# Side-chain changes in a nanobody modelled against a Vulcanisaeta protein

The target is a 6-phosphogluconate dehydrogenase NADP-binding domain-containing protein from an unclassified Vulcanisaeta.

Target sequence, possibly a single domain of the protein: MKFCIVGLGRMGRGIAVNLLGRGHVVYGYDVNKSVYQSLTNLGLRALNDASECPTDVDYVILALPTGNEVIDVLKQLHTKSTILDTTTMGIEELNEVLNTVNREGLNYLTVRLEGGPKQAE

Starting nanobody (VHH), numbered sequentially along the chain: QVQLVESGGGLVQAGGSLRLSCAASGYLGDVEFLGWFRQAPGKEREGVAAMFLRLGLPLYADSVKGRFTISRDKGKNTVYLQMDSLKPEDTATYYCAAATRDDSGTVYYQWGQGTQVTVSS

Here is the predicted structure of the unmutated complex.
Amino acid sequence: MKFCIVGLGRMGRGIAVNLLGRGHVVYGYDVNKSVYQSLTNLGLRALNDASECPTDVDYVILALPTGNEVIDVLKQLHTKSTILDTTTMGIEELNEVLNTVNREGLNYLTVRLEGGPKQAE
Amino acid sequence: QVQLVESGGGLVQAGGSLRLSCAASGYLGDVEFLGWFRQAPGKEREGVAAMFLRLGLPLYADSVKGRFTISRDKGKNTVYLQMDSLKPEDTATYYCAAATRDDSGTVYYQWGQGTQVTVSS
Repeated sequence: MKFCIVGLGRMGRGIAVNLLGRGHVVYGYDVNKSVYQSLTNLGLRALNDASECPTDVDYVILALPTGNEVIDVLKQLHTKSTILDTTTMGIEELNEVLNTVNREGLNYLTVRLEGGPKQAE
Repeated sequence: QVQLVESGGGLVQAGGSLRLSCAASGYLGDVEFLGWFRQAPGKEREGVAAMFLRLGLPLYADSVKGRFTISRDKGKNTVYLQMDSLKPEDTATYYCAAATRDDSGTVYYQWGQGTQVTVSS
């Protein structure tokens, strides 16, 4: 399968390593390019911008520090791929993210790992 | 529709272990993940761990990473949460959840009844 990961901090790097270890094709982007060195040795295909995520990936995975960064990335993505968001955010941030998702017509799923679960619409 | 039944909660001393089970029944074809959420009194419900069923990909909240392990029984629709090195702050009601995508791309959650985990100091 093919994946595009936006955000390569602790969570995103862990996901990238797992998927690469399973033989998947993984593209990745982070504003901090220093994270690329070890990941490209494992087969990561580093991107210069989140908008460079290939449109034929099976999933786009977001692992970002805040909901505001999620919103910024969502506005750059022009994809019909399912977006799996692992970003930790509060309920109010999630509502703003969901408004952006609806406005942009995106296929979005959050795991809501902190801040409590709410039904996404 | 999916039905979720949790079990395995209880009282344990700090540093101890528990294993939670979530048996899922019904139609699972549209289920993106099975996961664990928890809610302590006076706090919002928060995501703990998720297993993306098609990918076999585990995800963890930072607060439990390295201590908790989510797994799936091969040949069964059961997801487990092995909780090691338990701390009093892990005390909560633990809920199993299923994230389902309908044909329109709308995501909704289905919840189990919850199982209590109490960690004594």

All structures and outcomes described here are computational predictions, and none has been checked by experiment.

## 1. R101I

R101I, in CDR3 of the binder, is predicted to be damaging relative to the starting design, which serves as the template. It trades a long, positively charged side chain for a branched hydrocarbon. Neither version has a reliably modelled binding position, so contacts cannot explain the result.

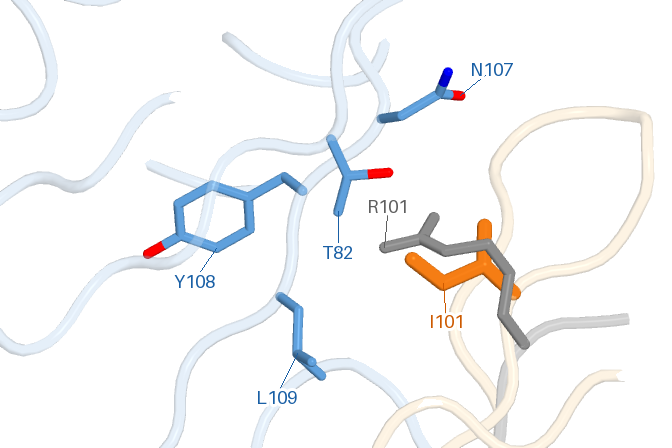
R101I near target T82, N107, Y108 and L109, with the old side chain gray, the new one orange and target residues blue. These views use one predicted model apiece and draw its polar contacts as dashes; some don't hold up in repeat predictions, and the text doesn't count them.

## 2. L55S

L55S, in CDR2, scores below the template. Serine replaces leucine's hydrophobic bulk with a small hydroxyl-bearing group, but the docking remains too uncertain to tie this to a lost contact.

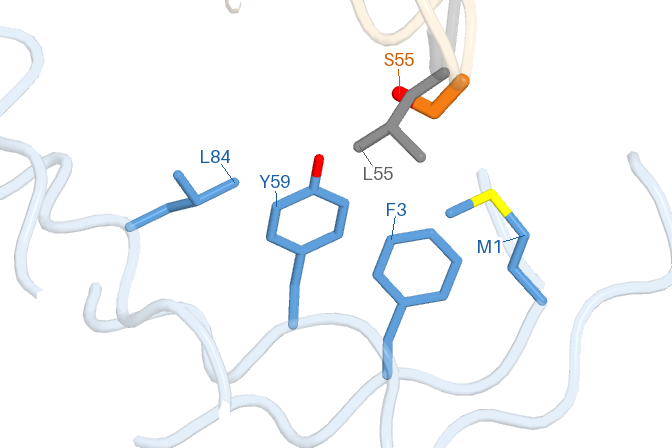
L55S near target M1, F3, Y59 and L84.

## 3. L57Y

The CDR2 change L57Y is predicted to be damaging. Tyrosine is larger and more polar than leucine. With no dependable arrangement of the complex for either residue, the cause is unclear, and L57 stays.

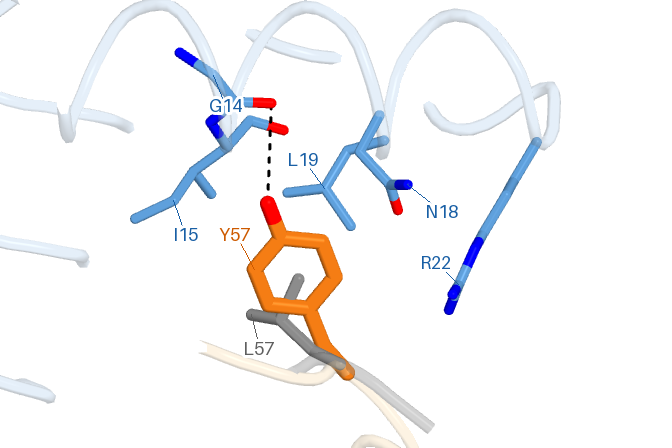
L57Y near target G14, I15, N18, L19 and R22.

## 4. L55K

L55K also scores below the template. Lysine brings a flexible, charged side chain to this CDR2 position, and the binder still finds no well-defined place on the target.

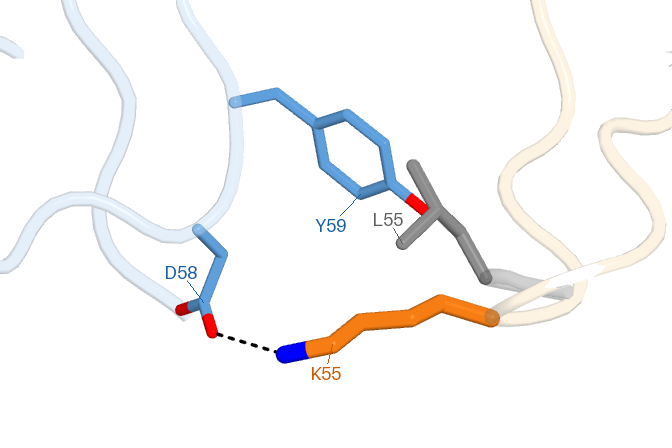
L55K near target D58 and Y59, with the old binder superimposed on the new pose.

## 5. V107I

V107I, in CDR3, is predicted to be tolerated, scoring about level with the template. The extra methylene preserves the branched, hydrophobic character of valine and leaves the docking unresolved. The change is not kept.

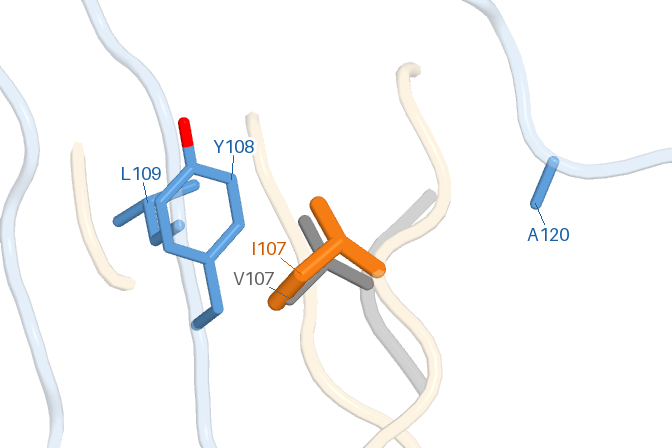
V107I near target Y108, L109 and A120.

## 6. L55W

With L55W, the design scores below the template. Tryptophan is hydrophobic but much bulkier than leucine, and again there are no trustworthy contacts to compare. The starting design remains the template.

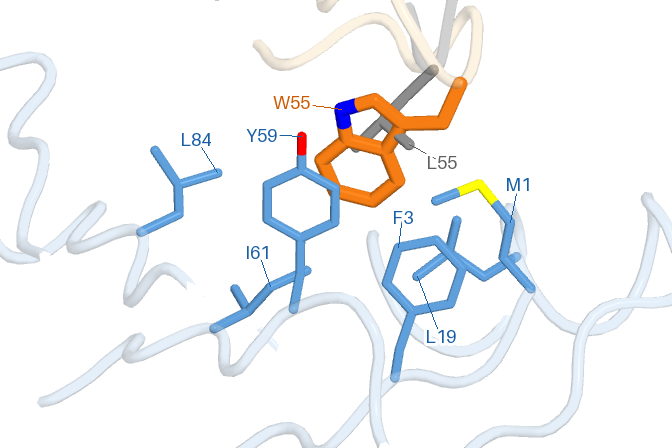
L55W near target M1, F3, L19, Y59, I61 and L84.

## 7. F52W and Y108W

Together, F52W in CDR2 and Y108W in CDR3 are predicted to be strongly advantageous. A defined complex emerges for the first time. Binder W52 rests against target Y59, L84 and L109, a largely hydrophobic patch of strand residues, while binder W108 forms a hydrogen bond to the backbone of target R112.

Tryptophan offers both a broad packing surface and a ring NH donor, which plausibly suit these two roles. Neither change is tested alone, so the gain belongs to the pair. Both enter the template.

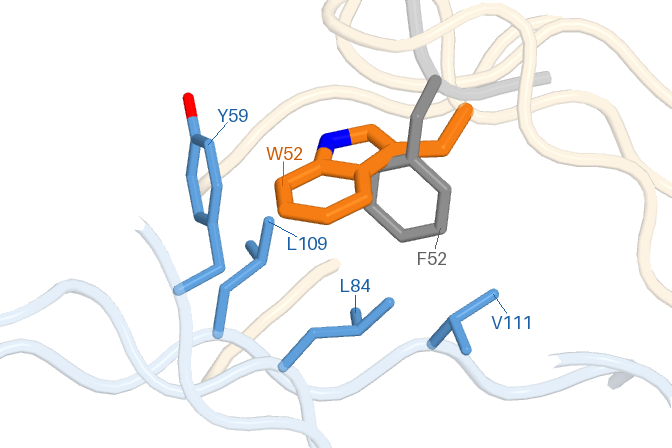
F52W near target Y59, L84, L109 and V111.

## 8. T106M and V107P

The CDR3 pair T106M and V107P scores below the new template. Binder T106 packs against target L109 and hydrogen-bonds to the backbone of target T110, whereas M106 makes no persistent contact. P107 reaches target Y108 and L109, although the valine it replaces has no lasting partner.

The binder also moves. Its E32 gains contacts with target Y59 and L109, but its F33 and W52 leave target L109, and its L55 leaves target Y59. The lost hydrogen bond and proline's constraint on the loop could each contribute. Neither change is kept.

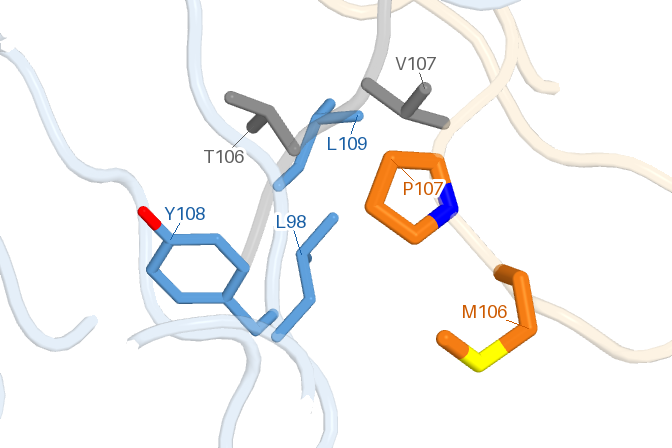
T106M and V107P near target L98, Y108 and L109, with the old binder superimposed on the new pose.

## 9. L55V

L55V is predicted to be advantageous and joins the template. Valine gives up leucine's contact with target M1 but keeps the packing against target F3 and Y59 and the main-chain hydrogen bond to target R22.

Elsewhere, binder E32 meets target L109, binder D102 forms a salt bridge with target K118, and binder W111 meets target P117, while binder T106 loses its packing on target L109. A shorter hydrophobic side chain may let the binder settle more closely. A preference for a compact, nonpolar residue would also fit the earlier results with serine, lysine and tryptophan.

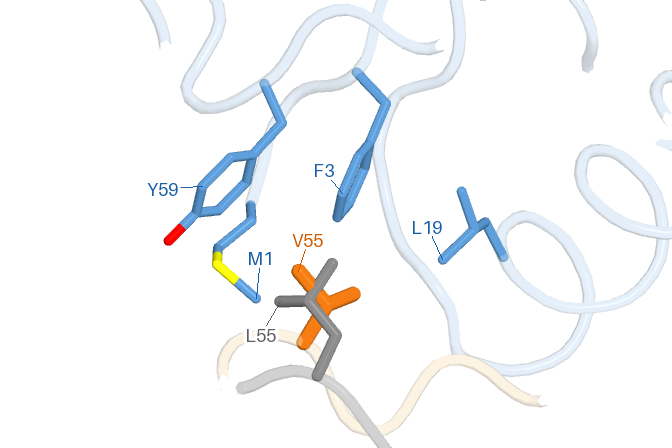
L55V near target M1, F3, L19 and Y59.

## 10. G56Y

G56Y, in CDR2, is predicted to be tolerated, with no clear gain or loss. The hydrogen bond to target R22 survives, as it uses the binder's main chain, and the added ring finds no partner of its own. Binder V55 picks up target M1 and binder T106 regains target L109, but the template keeps glycine.

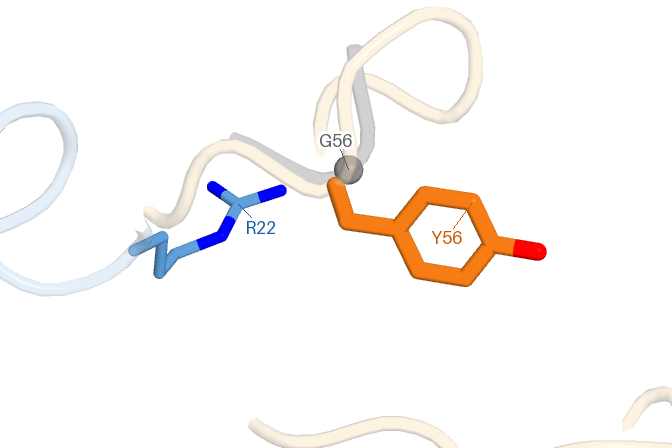
G56Y near target R22.

## 11. T106M

On its own, T106M scores far below the template. Methionine packs against target L109, but it lacks threonine's hydroxyl, and the hydrogen bond to the backbone of target T110 disappears. Binder E32 and F33 lose target L109, and binder F37 loses target P117. New contacts from binder R54, V55 and L57 do not compensate.

Both designs carrying M106 lose the bond to target T110, which suggests that this position needs a small polar anchor more than added hydrophobic surface.

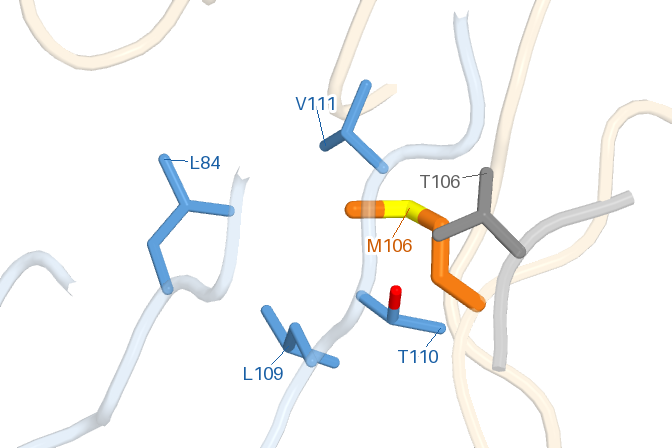
T106M near target L84, L109, T110 and V111.

## 12. S104W

The CDR3 change S104W is predicted to be tolerated, leaving the design about level with the template. Serine only grazes target L94, L98 and K118, while tryptophan packs against the helix residue L98. That gain may be offset by the loss of binder E32's contact with target L109 and of binder D102's salt bridge to target K118. Serine stays.

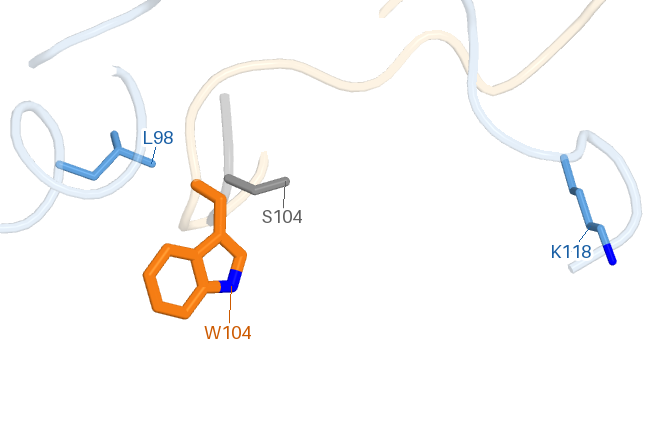
S104W near target L98 and K118.

## 13. F33Y

F33Y, in CDR1, is predicted to be severely damaging. Binder F33 lies against target L84, L109 and V111, and with tyrosine the complex no longer has a reliable pose. The only addition is a hydroxyl, which probably finds too little room or no polar partner among these aliphatic side chains.

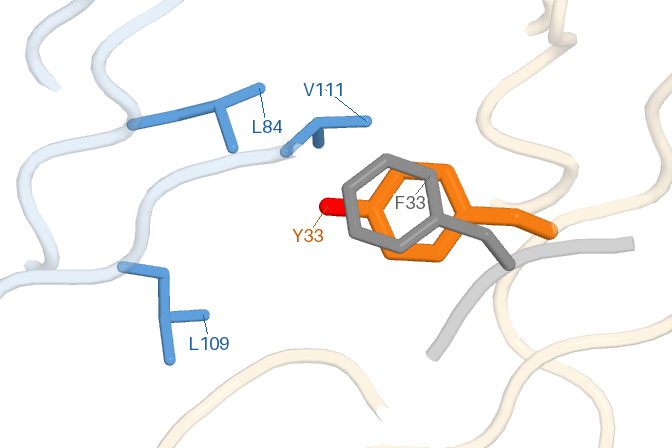
F33Y near target L84, L109 and V111.

## 14. V55Y

V55Y scores far below the template. Valine packs against target F3 and Y59 while its main chain bonds to target R22, but tyrosine leaves the binder without a defined placement. As with tryptophan, a large ring seems to be more than this position can accommodate.

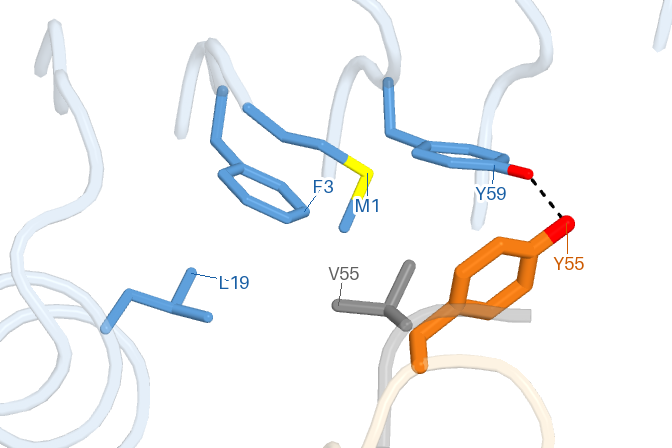
V55Y near target M1, F3, L19 and Y59.

## 15. P58Y and S104V

Combining P58Y in CDR2 with S104V in CDR3 is predicted to be severely damaging. In the template, binder P58 rests on target N18, and binder S104 lightly brushes target L94, L98 and K118. The variant has no dependable pose. The tolerance of S104W casts some suspicion on P58Y, but valine is a different substitution, and this step cannot separate the two effects.

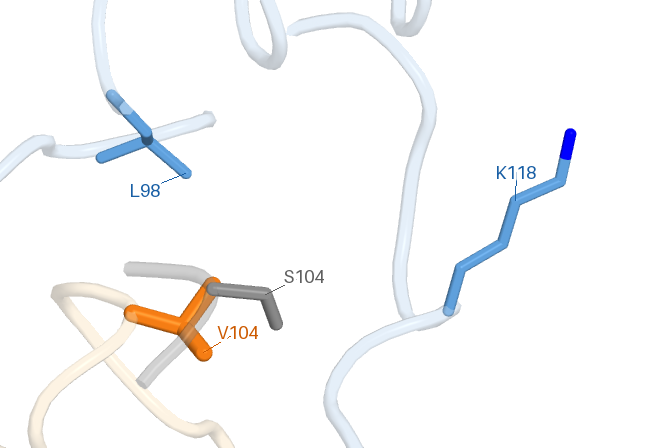
S104V near target L98 and K118.

## 16. P58L

P58L alone scores far below the template. Leucine fails to keep proline's contact with target N18, and the binder shifts. Binder F37 loses target P117, binder W52 loses target L109, and the main-chain hydrogen bond between binder G47 and target L113 breaks. Such widespread losses suggest that proline's rigid ring helps hold CDR2 in a shape that positions the rest of the binder.

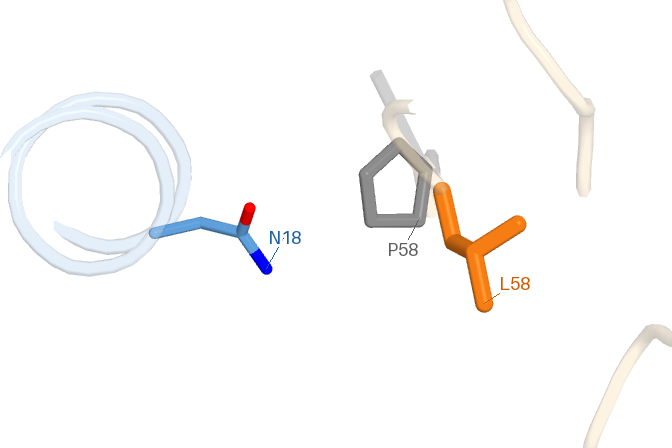
P58L near target N18.

## 17. P58Q and Y109Q

P58Q together with the CDR3 change Y109Q is predicted to be severely damaging. Neither glutamine holds a contact, so the packing on target N18 and a faint contact with target A120 both disappear. The binder shifts, bringing its W52 onto target F3 and I61 and letting its E32 bond to target Y59, while its F33 leaves target L109.

The contacts of binder F37 and G47 are lost just as with P58L. This points toward the missing proline, although Y109Q may also contribute. The template is unchanged.

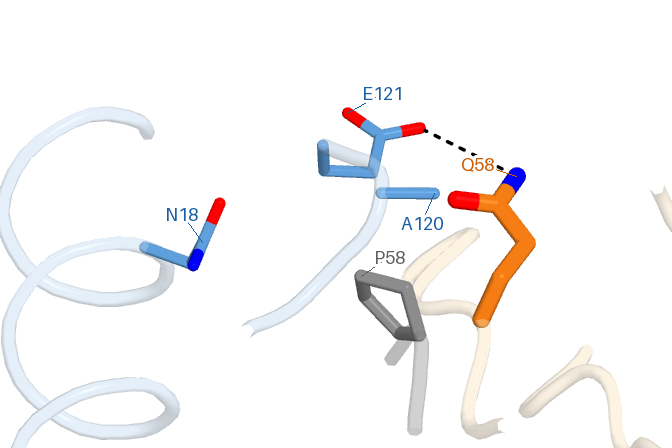
P58Q with target N18, A120 and E121.

## 18. G105Y

G105Y, in CDR3, is predicted to be strongly advantageous and is carried forward. Glycine makes only a glancing contact with target T110, whereas tyrosine packs against the target helix residues L94 and L98. The neighboring binder S104 now packs against target Y108, hydrogen-bonds to its backbone, and pairs main chain to main chain with target T110.

Binder F33 and W52 lose target L109, and binder D102 loses its salt bridge to target K118. These losses appear to be outweighed because the ring covers a hydrophobic patch and may steady CDR3 along the target strand.

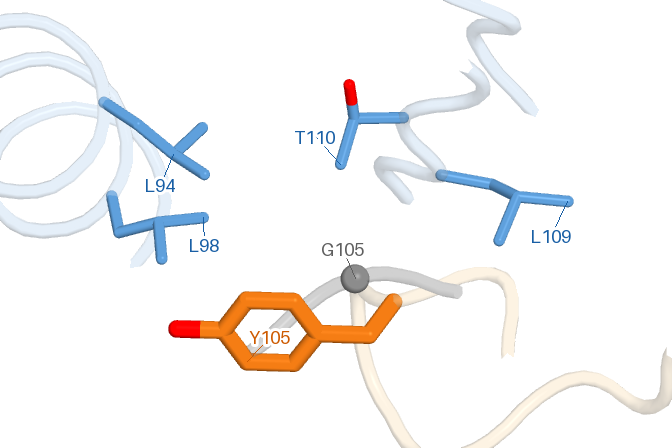
G105Y near target L94, L98, L109 and T110.

## The resulting design

The best design carries F52W, L55V, G105Y and Y108W. It scores far above the start, and its interface is predicted with confidence.

Final sequence: QVQLVESGGGLVQAGGSLRLSCAASGYLGDVEFLGWFRQAPGKEREGVAAMWLRVGLPLYADSVKGRFTISRDKGKNTVYLQMDSLKPEDTATYYCAAATRDDSYTVWYQWGQGTQVTVSS

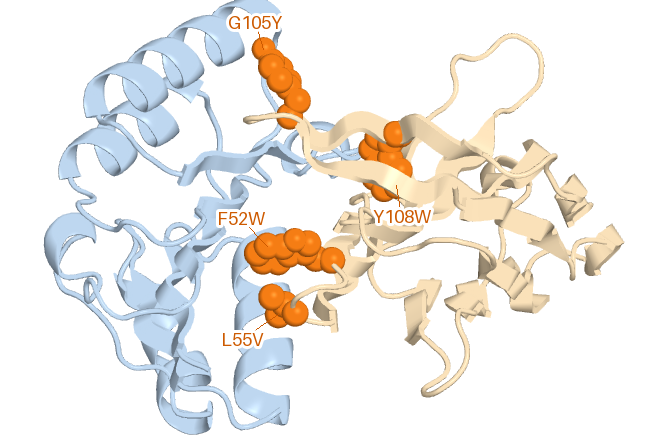
The whole final complex, with the target pale blue, the binder pale orange and the side chains that differ from the start as orange spheres.

## What the predictions favor against this target

The predictions favor hydrophobic coverage of the target's strand residues. Binder W52 covers target Y59 and L84, binder F33 meets target V111, and a compact valine at binder position 55 fits against target F3 and Y59. W52 is supported only jointly with W108, which is not among the main contacts of the final model. On the target helix beside this patch, binder L57 packs against I15 and L19, binder P58 rests on N18, and the main chain of binder V55 and G56 bonds to R22.

In CDR3, the predictions favor an aromatic residue at 105 against target L94 and L98, flanked by small polar residues that hydrogen-bond to the target strand. Binder S104 and T106 engage the backbone of target Y108 and T110, and binder R101 bonds to target N107 and the backbone of target Y108.

The changes to avoid are a hydroxyl on binder F33, polar, charged or bulky aromatic residues at 55, replacement of P58, and methionine at 106. Isoleucine at 101 and tyrosine at 57 are also disfavored, though only tested before a defined complex emerges. Added bulk at 56 or 104 is tolerated where tested, without a predicted benefit.